Side-chain chemistry at an antibody interface with a bacterial globin

A protein surface that mixes charged and greasy side chains poses an awkward problem, because a binder must displace water from both. The site on this target, a globin domain-containing protein from Alphaproteobacteria, was such a surface: glutamates and an arginine lay among nonpolar residues on helices, with aspartates in a nearby loop. The binder was an antibody Fv, examined as a ranked series of mutants. All structures and binding effects were computed rather than measured, and they may be mistaken.

Target sequence: MAYSYSAAVEASLERIAELGIDPTSHVYDRLFATHPDMKPHFWRDQDGAIRGEMLAKVFEAILDFIGERRYASHMIRNEIITHEGYDVPRDIFATFFATVGRTLKDLLGDDWTAETDHAWSAMLNDIDAYVRATPRVGAAA

Starting Fv: VH: QVQLVQSGAEVKKPGASVKVSCKAFGYNLTDYPLHWVRQAPGQGLEWVGWIFSRYGLIRYAQKFQGRVTMTRDTSISTAYMELSRLRSDDTAVYYCARNSDGPGAAAFGYWGQGTMVTVSS VL: DIQMTQSPSSVSASVGDRVTIACQASQSVRSFLNWYQQRPGKAPQLLIYKASTLHSGVPSRFSGSGSGTDFTLTINSLQPEDFATYYCQQTDSRPYTFGGGTKLEIK

Structure prediction before any mutation:
């Protein structure tokens, strides 16, 4: 199954890997520059292991979301619920996917075409719908 | 210092499978793509595919799709390439290779010593 | 797949000579063109990446130029250790294809 944005999003992820770039530190540098209040949530992550695992889950979710979409909504919702349990507001977590997109745009430079940009925007709009639709922790039914 | 050390030469019959190993030293195997390239005797280089295990990305050249499997065991810092349904024209030296360290480099700066696979009846 | 054509397929030269090797892509690879040296019985070694950037430790007598579809490797003042086979490779898009090689032999 392929969505209109799937080929271009997949190609951008593969190009980062082809270039041998680990985007993890760049994603978090951007996140902390634009949302400094997020930095205390990672104070125990001295070697970057938690940050690395979290970003890997985001890429796994994106790859499933553009493909079969078997588990992506469940994975996204579980990460939102887990982070709200640690007092991380979903608004900040909801922007994490956008931060990934902007970071990859900067890293890819001329490899980030207008088609790539449009595809990421479309995918991020769909992901945002899943984030907004996720029930809040402790909300009454 | 980055080093890639491959398993020894293999002799196989047509129809069999071969699994070549590539042990990585001096870096974390999951942090960089690992490529496989082969070279038939007296011939040029042919890209087989790559694995980037951190993000679960695996791609094979279409010519090998359905016959090649690339895996790794990070606990022993070792990657594997398995090629099945071997034919005589699969006789080649198989190399593993890693990207150079430079930013944005999509070039293979580190190579294993090669593994000769001979397919004969 | 992007086809990479090297010329000549072989060249005979003497120590001290200047040699040029051409590589042509069937479509633009921008500047994602690498050059490798392979000595008999050894793995390839990276010489040049991104068309013109020397890999660490590579002597300055090697240089690369070109962009798009046409690329050149130049070796100034050949040394005995330069007699080998040279390959170009594009990394603009998968599959990463190599040229057929140019064997540089002593005259």
């Amino acid at each position: 199954m392929a969505y209109s944005y799937s080929a271009a999003v997949e190609a951008s992820l593969e190009r980062i890997a082809e270039l041998g770039i680990d985007p993890t530190s760049h994603v978090y540098d951007r996140l902390f520059a634009t949302h400094p209040d997020m930095k205390p949530h990672f104070w125990r992550d001295q070697d970057g292991a938690i940050r690395g695992e979290m970003l890997a889950k985001v890429f796994e979710a994106i790859l499933d979301f553009i493909g079969e979409r078997r588990y992506a909504s469940h994975m996204i919702r579980n990460e939102i619920i887990t982070h709200e349990g640690y007092d991380v507001p979903r608004d900040i977590f909801a922007t994490f996917f956008a931060t990934v997109g902007r970071t990859l745009k900067d890293l890819l430079g001329d490899d980030w075409t207008a088609e790539t940009d449009h595809a990421w925007s479309a995918m991020l709009n769909d992901i945002d719908a899943y984030v907004r639709a996720t029930p809040r922790v402790g909300a009454a039914a | 210092q980055v080093q890639l050390v491959q398993s020894g030469a293999e002799v196989k019959k047509p129809g069999a499978s071969v699994k070549v190993s590539c042990k990585a030293f001096g870096y974390n195997l999951t942090d960089y793509p690992l490529h496989w390239v082969r070279q038939a005797p007296g011939q040029g280089l042919e890209w087989v595919g790559w694995i980037f295990s951190r993000y679960g990305l695996i791609r094979y050249a279409q010519k090998f799709q359905g016959r090649v499997t690339m895996t790794r065991d990070t606990s022993i810092s070792t990657a594997y390439m398995e090629l099945s349904r071997l034919r005589s024209d699969d006789t080649a030296v198989y190399y593993c290779a890693r990207n150079s360290d430079g930013p944005g480099a999509a070039a293979f700066g580190y190579w294993g010593q090669g593994t000769m696979v001979t397919v004969s009846s | 797949d992007i086809q990479m054509t090297q010329s000549p397929s072989s060249v005979s030269a003497s120590v001290g000579d200047r040699v040029t090797i051409a590589c042509q892509a069937s479509q633009s690879v921008r500047s994602f063109l690498n050059w490798y040296q392979q000595r008999p019985g050894k793995a390839p070694q990276l010489l040049i990446y991104k068309a013109s950037t020397l890999h660490s430790g590579v002597p300055s007598r090697f240089s690369g130029s070109g962009s798009g579809t046409d690329f050149t490797l130049t070796i100034n003042s050949l040394q005995p250790e330069d007699f080998a086979t040279y390959y170009c490779q594009q990394t603009d898009s998968r599959p990463y294809t190599f040229g057929g090689g140019t064997k540089l032999e002593i005259k």

The prefixes H: and L: mark the antibody's heavy and light chains, and residues without a prefix belong to the target. Numbering is sequential along each chain and follows no antibody scheme.

In the starting model, the heavy-chain loop CDR-H2 rested against Ala17 and Phe59 and paired with Glu10 and Glu14, while CDR-H3 reached the backbone of Glu18. The light chain met Glu14, Arg15, Glu18, Leu19 and Asp111. This design served as the first lead, and each mutant was made from the current lead and compared with it.

1. For H:Arg59 to Asn, predicted binding to the target held steady. The arginine, in CDR-H2, had formed salt bridges with Glu10 and Glu14, whereas the shorter, neutral asparagine only grazed Glu14. H:Trp50 picked up packing against Glu14. That contact may have offset the loss, or the salt bridges may have been worth little, as is common where water competes for the charges. The starting design remained the lead.

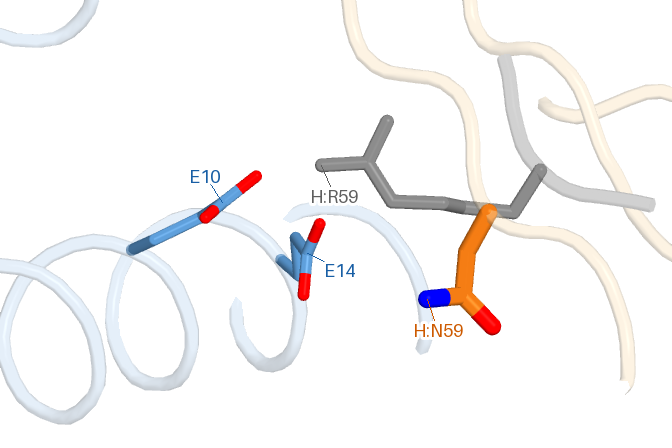
H:Arg59 to Asn, with the old side chain in gray, the new one in orange and target residues Glu10 and Glu14 in blue. Here and below, any dashes link polar atoms that lie close in one sampled model; only those that persist from model to model count as bonds in the text.

2. With H:Tyr55 to Trp, the modelled complex seemed more tightly bound. Tyrosine at this CDR-H2 position had leaned on Phe59, and tryptophan kept that contact while also reaching Leu13, Ala17 and Leu63. These helical residues formed a nonpolar patch, and the indole ring probably shielded it from water better than the phenol had. This mutant became the current lead.

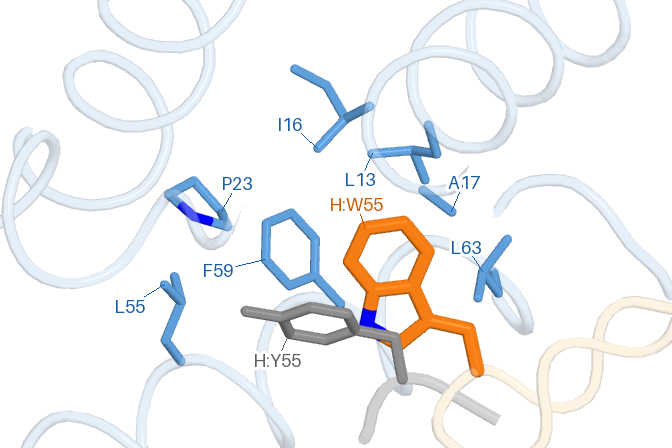
H:Tyr55 to Trp among target residues including Leu13, Ala17, Phe59 and Leu63.

3. H:Asn99 to Phe was predicted to make a far worse binder. The asparagine, in CDR-H3, had made a hydrogen bond to the backbone of Glu18. Phenylalanine could not form that bond and settled against Leu19, while L:Phe32 lost its own contact with Leu19. The bulky ring thus appeared to sacrifice a polar anchor merely to take over a neighbour's job. Asparagine was retained.

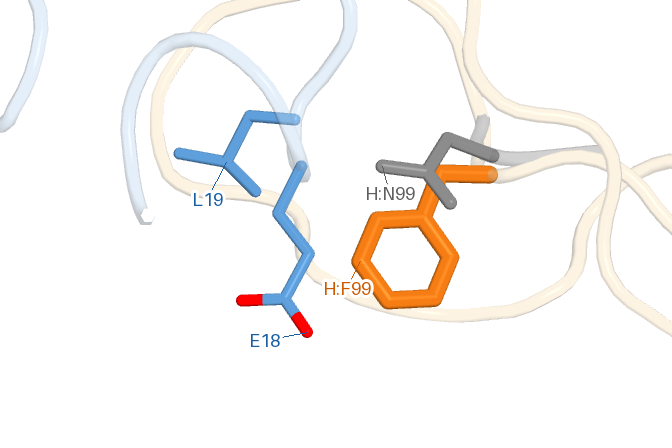
H:Asn99 to Phe beside target Glu18 and Leu19, with the old binder laid onto the new pose.

4. Computed affinity following L:Tyr96 to Phe turned out higher. The tyrosine, in CDR-L3, had both packed against Glu18 and hydrogen-bonded to it. Phenylalanine preserved the packing, and Glu18 gained a hydrogen bond from H:Trp50 instead. A hydroxyl must shed water to enter an interface, so removing it may have helped when the carboxylate could find another partner. The mutation joined H:Trp55 in the current lead.

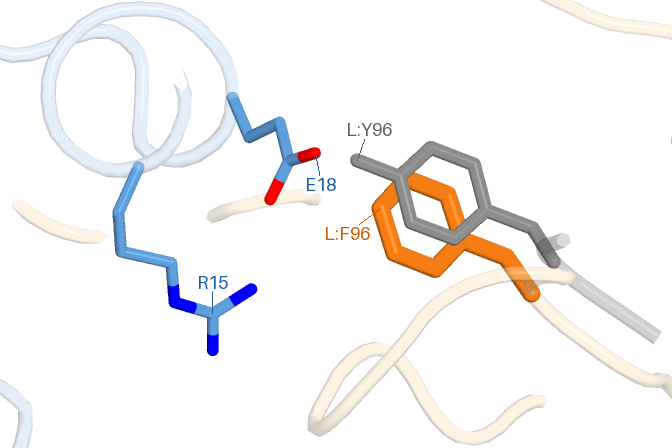
L:Tyr96 to Phe beside target Arg15 and Glu18.

5. The prediction for H:Ala105 to Val placed it level with the current lead. Both residues at this CDR-H3 position made a backbone-to-backbone hydrogen bond with Leu19, and in the mutant H:Gly104 bonded to that backbone too. Since the contact ran through the main chain, the larger side chain probably had little to offer. Alanine stayed.

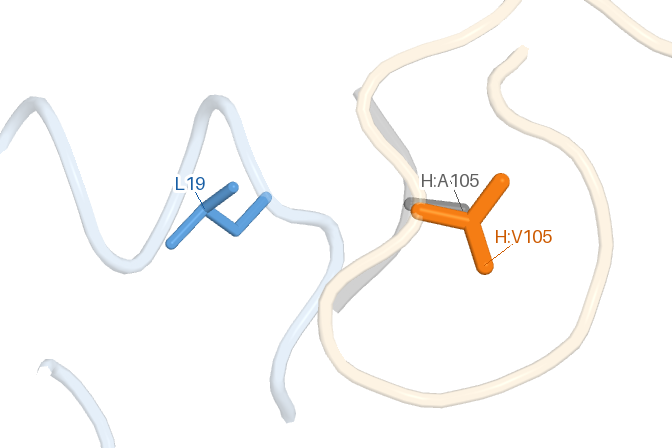
H:Ala105 to Val beside target Leu19.

6. The mutation L:Phe96 to Glu greatly weakened predicted binding relative to the current lead. The phenyl ring had lain against Glu18, but the mutant could not be placed reliably on the target, so its contacts were unknown. A plausible reading was that glutamate both removed the ring's packing and brought a negative charge up to another one. Phenylalanine was kept.

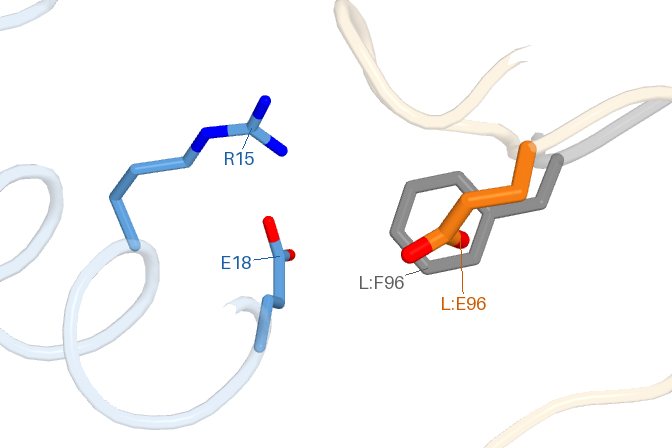
L:Phe96 to Glu near target Arg15 and Glu18, with the mutant laid onto the earlier design's pose.

7. For H:Ala105 to Ser, computed binding stayed about the same. The main-chain hydrogen bond to Leu19 persisted, and the added hydroxyl found no partner on the target. Alanine, valine and serine had now behaved alike, suggesting that this position was indifferent among smallish side chains. The lead did not change.

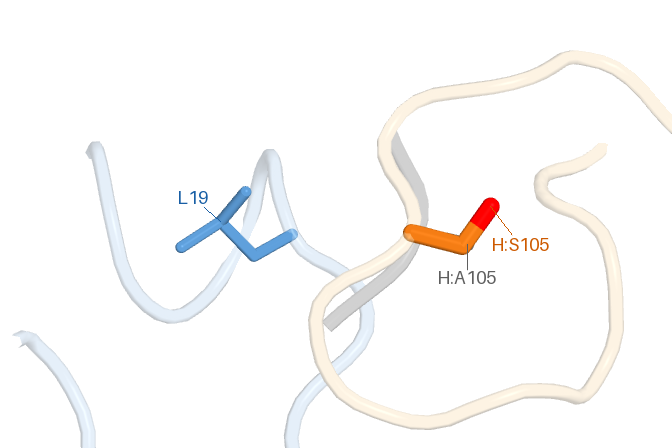
H:Ala105 to Ser beside target Leu19.

8. With L:Arg30 to Tyr, the modelled complex seemed more loosely bound. The arginine, in CDR-L1, had formed a salt bridge with Asp111, despite lying near the like charge of Arg15. Tyrosine made no lasting contact with the target, and the hydrogen bond from H:Trp50 to Glu18 also disappeared. The attraction to Asp111 apparently outweighed any repulsion from Arg15, and arginine was retained.

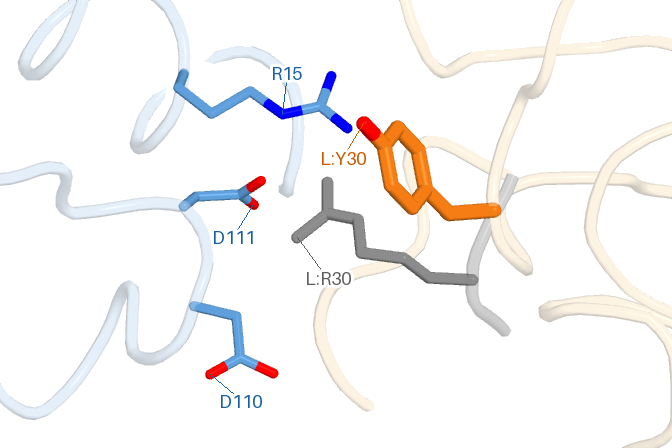
L:Arg30 to Tyr near target Arg15, Asp110 and Asp111.

9. L:Arg30 to His came out as a worse binder in the prediction. Histidine is shorter than arginine and mostly uncharged at neutral pH, and it found no stable partner on the target. The Asp111 salt bridge was lost, again with the bond between H:Trp50 and Glu18. That different replacements shared this outcome pointed to a need for arginine's charge and reach. The lead stood.

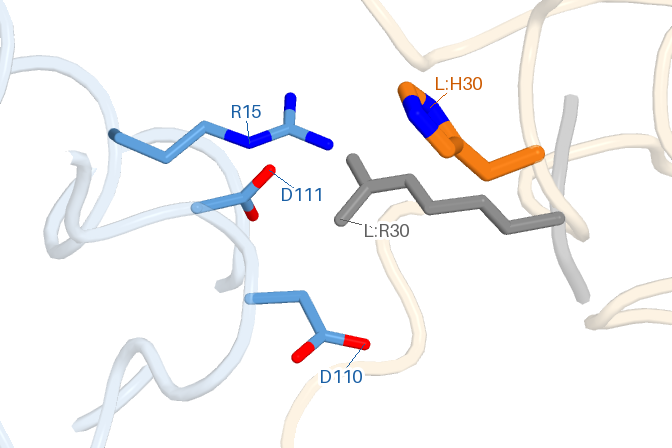
L:Arg30 to His near target Arg15, Asp110 and Asp111.

10. Predicted affinity following H:Arg54 to Glu turned out essentially unchanged. Either side chain at this CDR-H2 position only brushed Ala56, which probably explained why even a charge reversal was tolerated. The hydrogen bond from H:Trp50 to Glu18 vanished here without evident cost, so it was unlikely to account alone for the results at L:30 or L:96. The mutation was not carried forward.

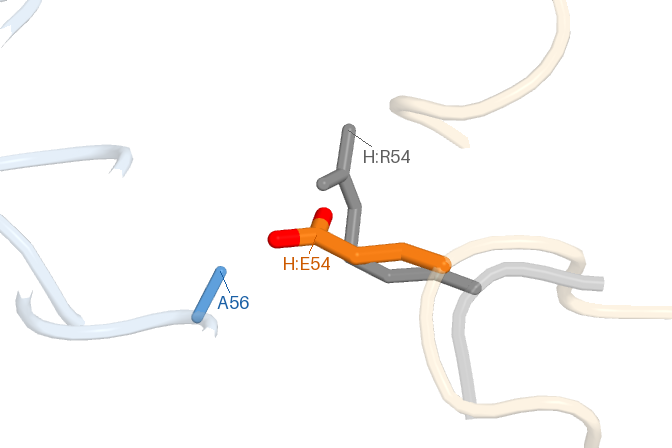
H:Arg54 to Glu beside target Ala56.

11. Modelling of H:Leu57 to Asp placed it far below the current lead. The leucine, in CDR-H2, had packed against Glu14 and Leu63. Aspartate lost Leu63 and still touched Glu14, now setting like charges together. H:Trp50 and H:Arg59 stopped packing on Glu14, and H:Trp50 lost its bond to Glu18. A new hydrogen bond from L:Arg30 to the Asp110 backbone and packing of L:Phe32 on Asp111 did not compensate. Repulsion and the loss of nonpolar surface probably unsettled this part of the interface. Leucine stayed.

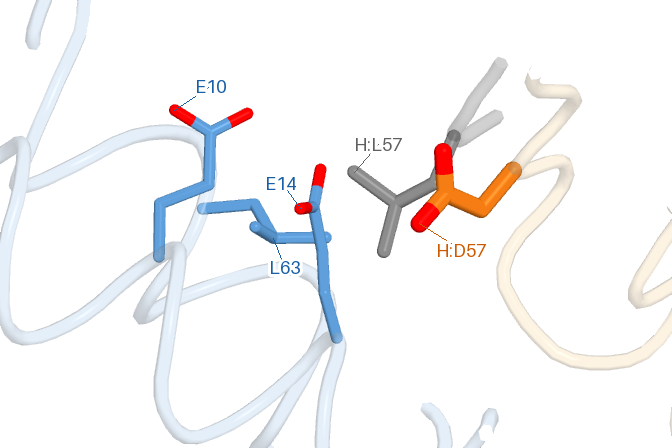
H:Leu57 to Asp among target Glu10, Glu14 and Leu63.

12. The mutation H:Trp55 to Met left expected binding about equal to that of the current lead. In that lead, tryptophan touched Leu13, Ile16, Ala17 and Phe59, and methionine kept all but Ala17. Elsewhere, H:Leu57 reached Leu13, H:Arg54 hydrogen-bonded to the backbone of Gly52, and H:Asp31 came near the like charge of Asp22. A flexible nonpolar chain seemed able to stand in for the ring, but the lead kept tryptophan.

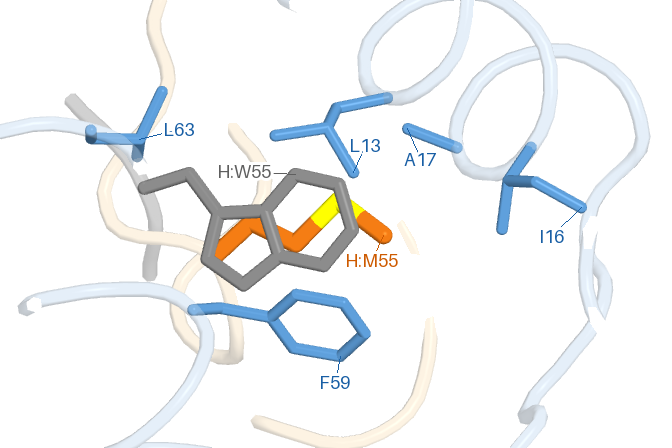
H:Trp55 to Met among target Leu13, Ile16, Ala17, Phe59 and Leu63.

13. For H:Trp55 to Val, predicted binding was steady. Valine gave up Ile16 and Ala17 but still met Leu13 and Phe59. H:Pro33 gained packing on Gly20 and H:Arg54 a hydrogen bond to Thr24, while H:Asp31 approached Asp22 and H:Trp50 lost its bond to Glu18. Tryptophan, methionine and valine all reached Leu13, which tyrosine had not, so nonpolar contact there may have mattered more than size. Tryptophan remained in the lead.

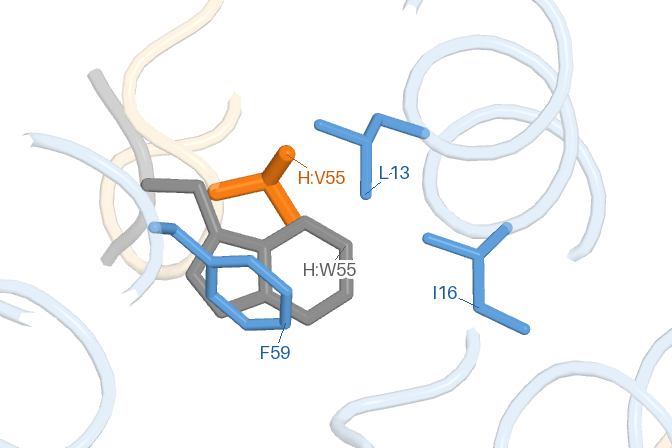
H:Trp55 to Val beside target Leu13, Ile16 and Phe59, with the old binder laid onto the new pose.

14. With H:Pro33 to Ala, the computed complex seemed more tightly bound. Both residues at this CDR-H1 position made only glancing contact with Ala17. H:Gly104 gained a backbone hydrogen bond with Leu19, and H:Trp55 lost its packing on Ala17. These contacts did not readily explain the gain, since the same H:Gly104 bond had brought no benefit in mutant 5. Releasing proline's constraint on the backbone may have let the loops settle better. This mutant became the current lead.

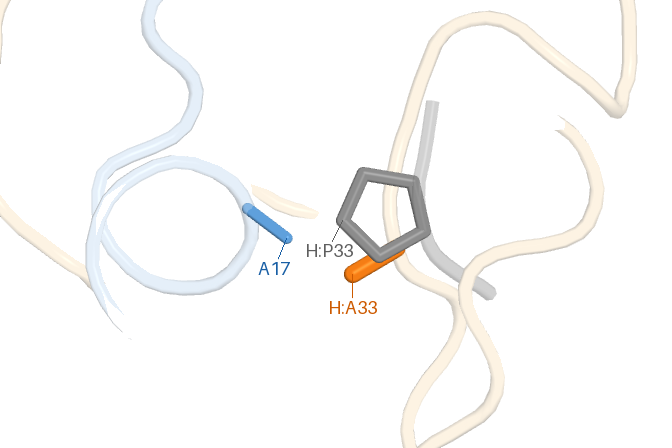
H:Pro33 to Ala beside target Ala17.

The best design overall carried H:Tyr55 to Trp, L:Tyr96 to Phe and H:Pro33 to Ala. It was predicted to bind far better than the start, and its interface was modelled with moderate confidence.

Final Fv: VH: QVQLVQSGAEVKKPGASVKVSCKAFGYNLTDYALHWVRQAPGQGLEWVGWIFSRWGLIRYAQKFQGRVTMTRDTSISTAYMELSRLRSDDTAVYYCARNSDGPGAAAFGYWGQGTMVTVSS VL: DIQMTQSPSSVSASVGDRVTIACQASQSVRSFLNWYQQRPGKAPQLLIYKASTLHSGVPSRFSGSGSGTDFTLTINSLQPEDFATYYCQQTDSRPFTFGGGTKLEIK

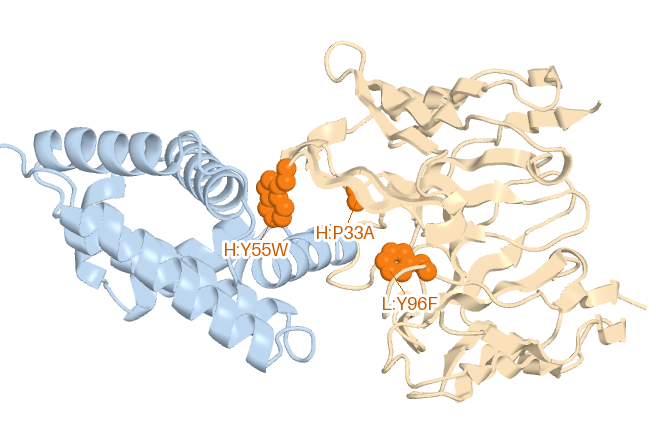
The whole final complex, with the target in pale blue, the binder in pale orange and the side chains that differ from the start as orange spheres.

Taken together, the predictions favored a binder with nonpolar side chains against the target's helices. H:55 covered Leu13 and Phe59 about equally well as tryptophan, methionine or valine. H:Leu57 lay against Glu10, Leu13 and Glu14 in the final model, and H:Trp50 and H:Phe52, which were never varied, covered Ala17. Phenylalanine was the preferred residue at L:96, against Glu18, and alanine was preferred to proline at H:33.

Among polar contacts, the predictions favored asparagine at H:99 for the Glu18 backbone and arginine at L:30 for Asp111. The salt bridges from L:Arg94 to Glu14 and Glu18, and the backbone bonds from L:Thr91 and L:Asp92 to Arg15, were present at both start and finish but went untested. H:54, H:59 and H:105 tolerated the substitutions tried. The changes to avoid, as modelled, were an acidic residue at H:57 or L:96 beside the target's glutamates, a bulky ring at H:99 and, less severely, the loss of the long positive side chain at L:30.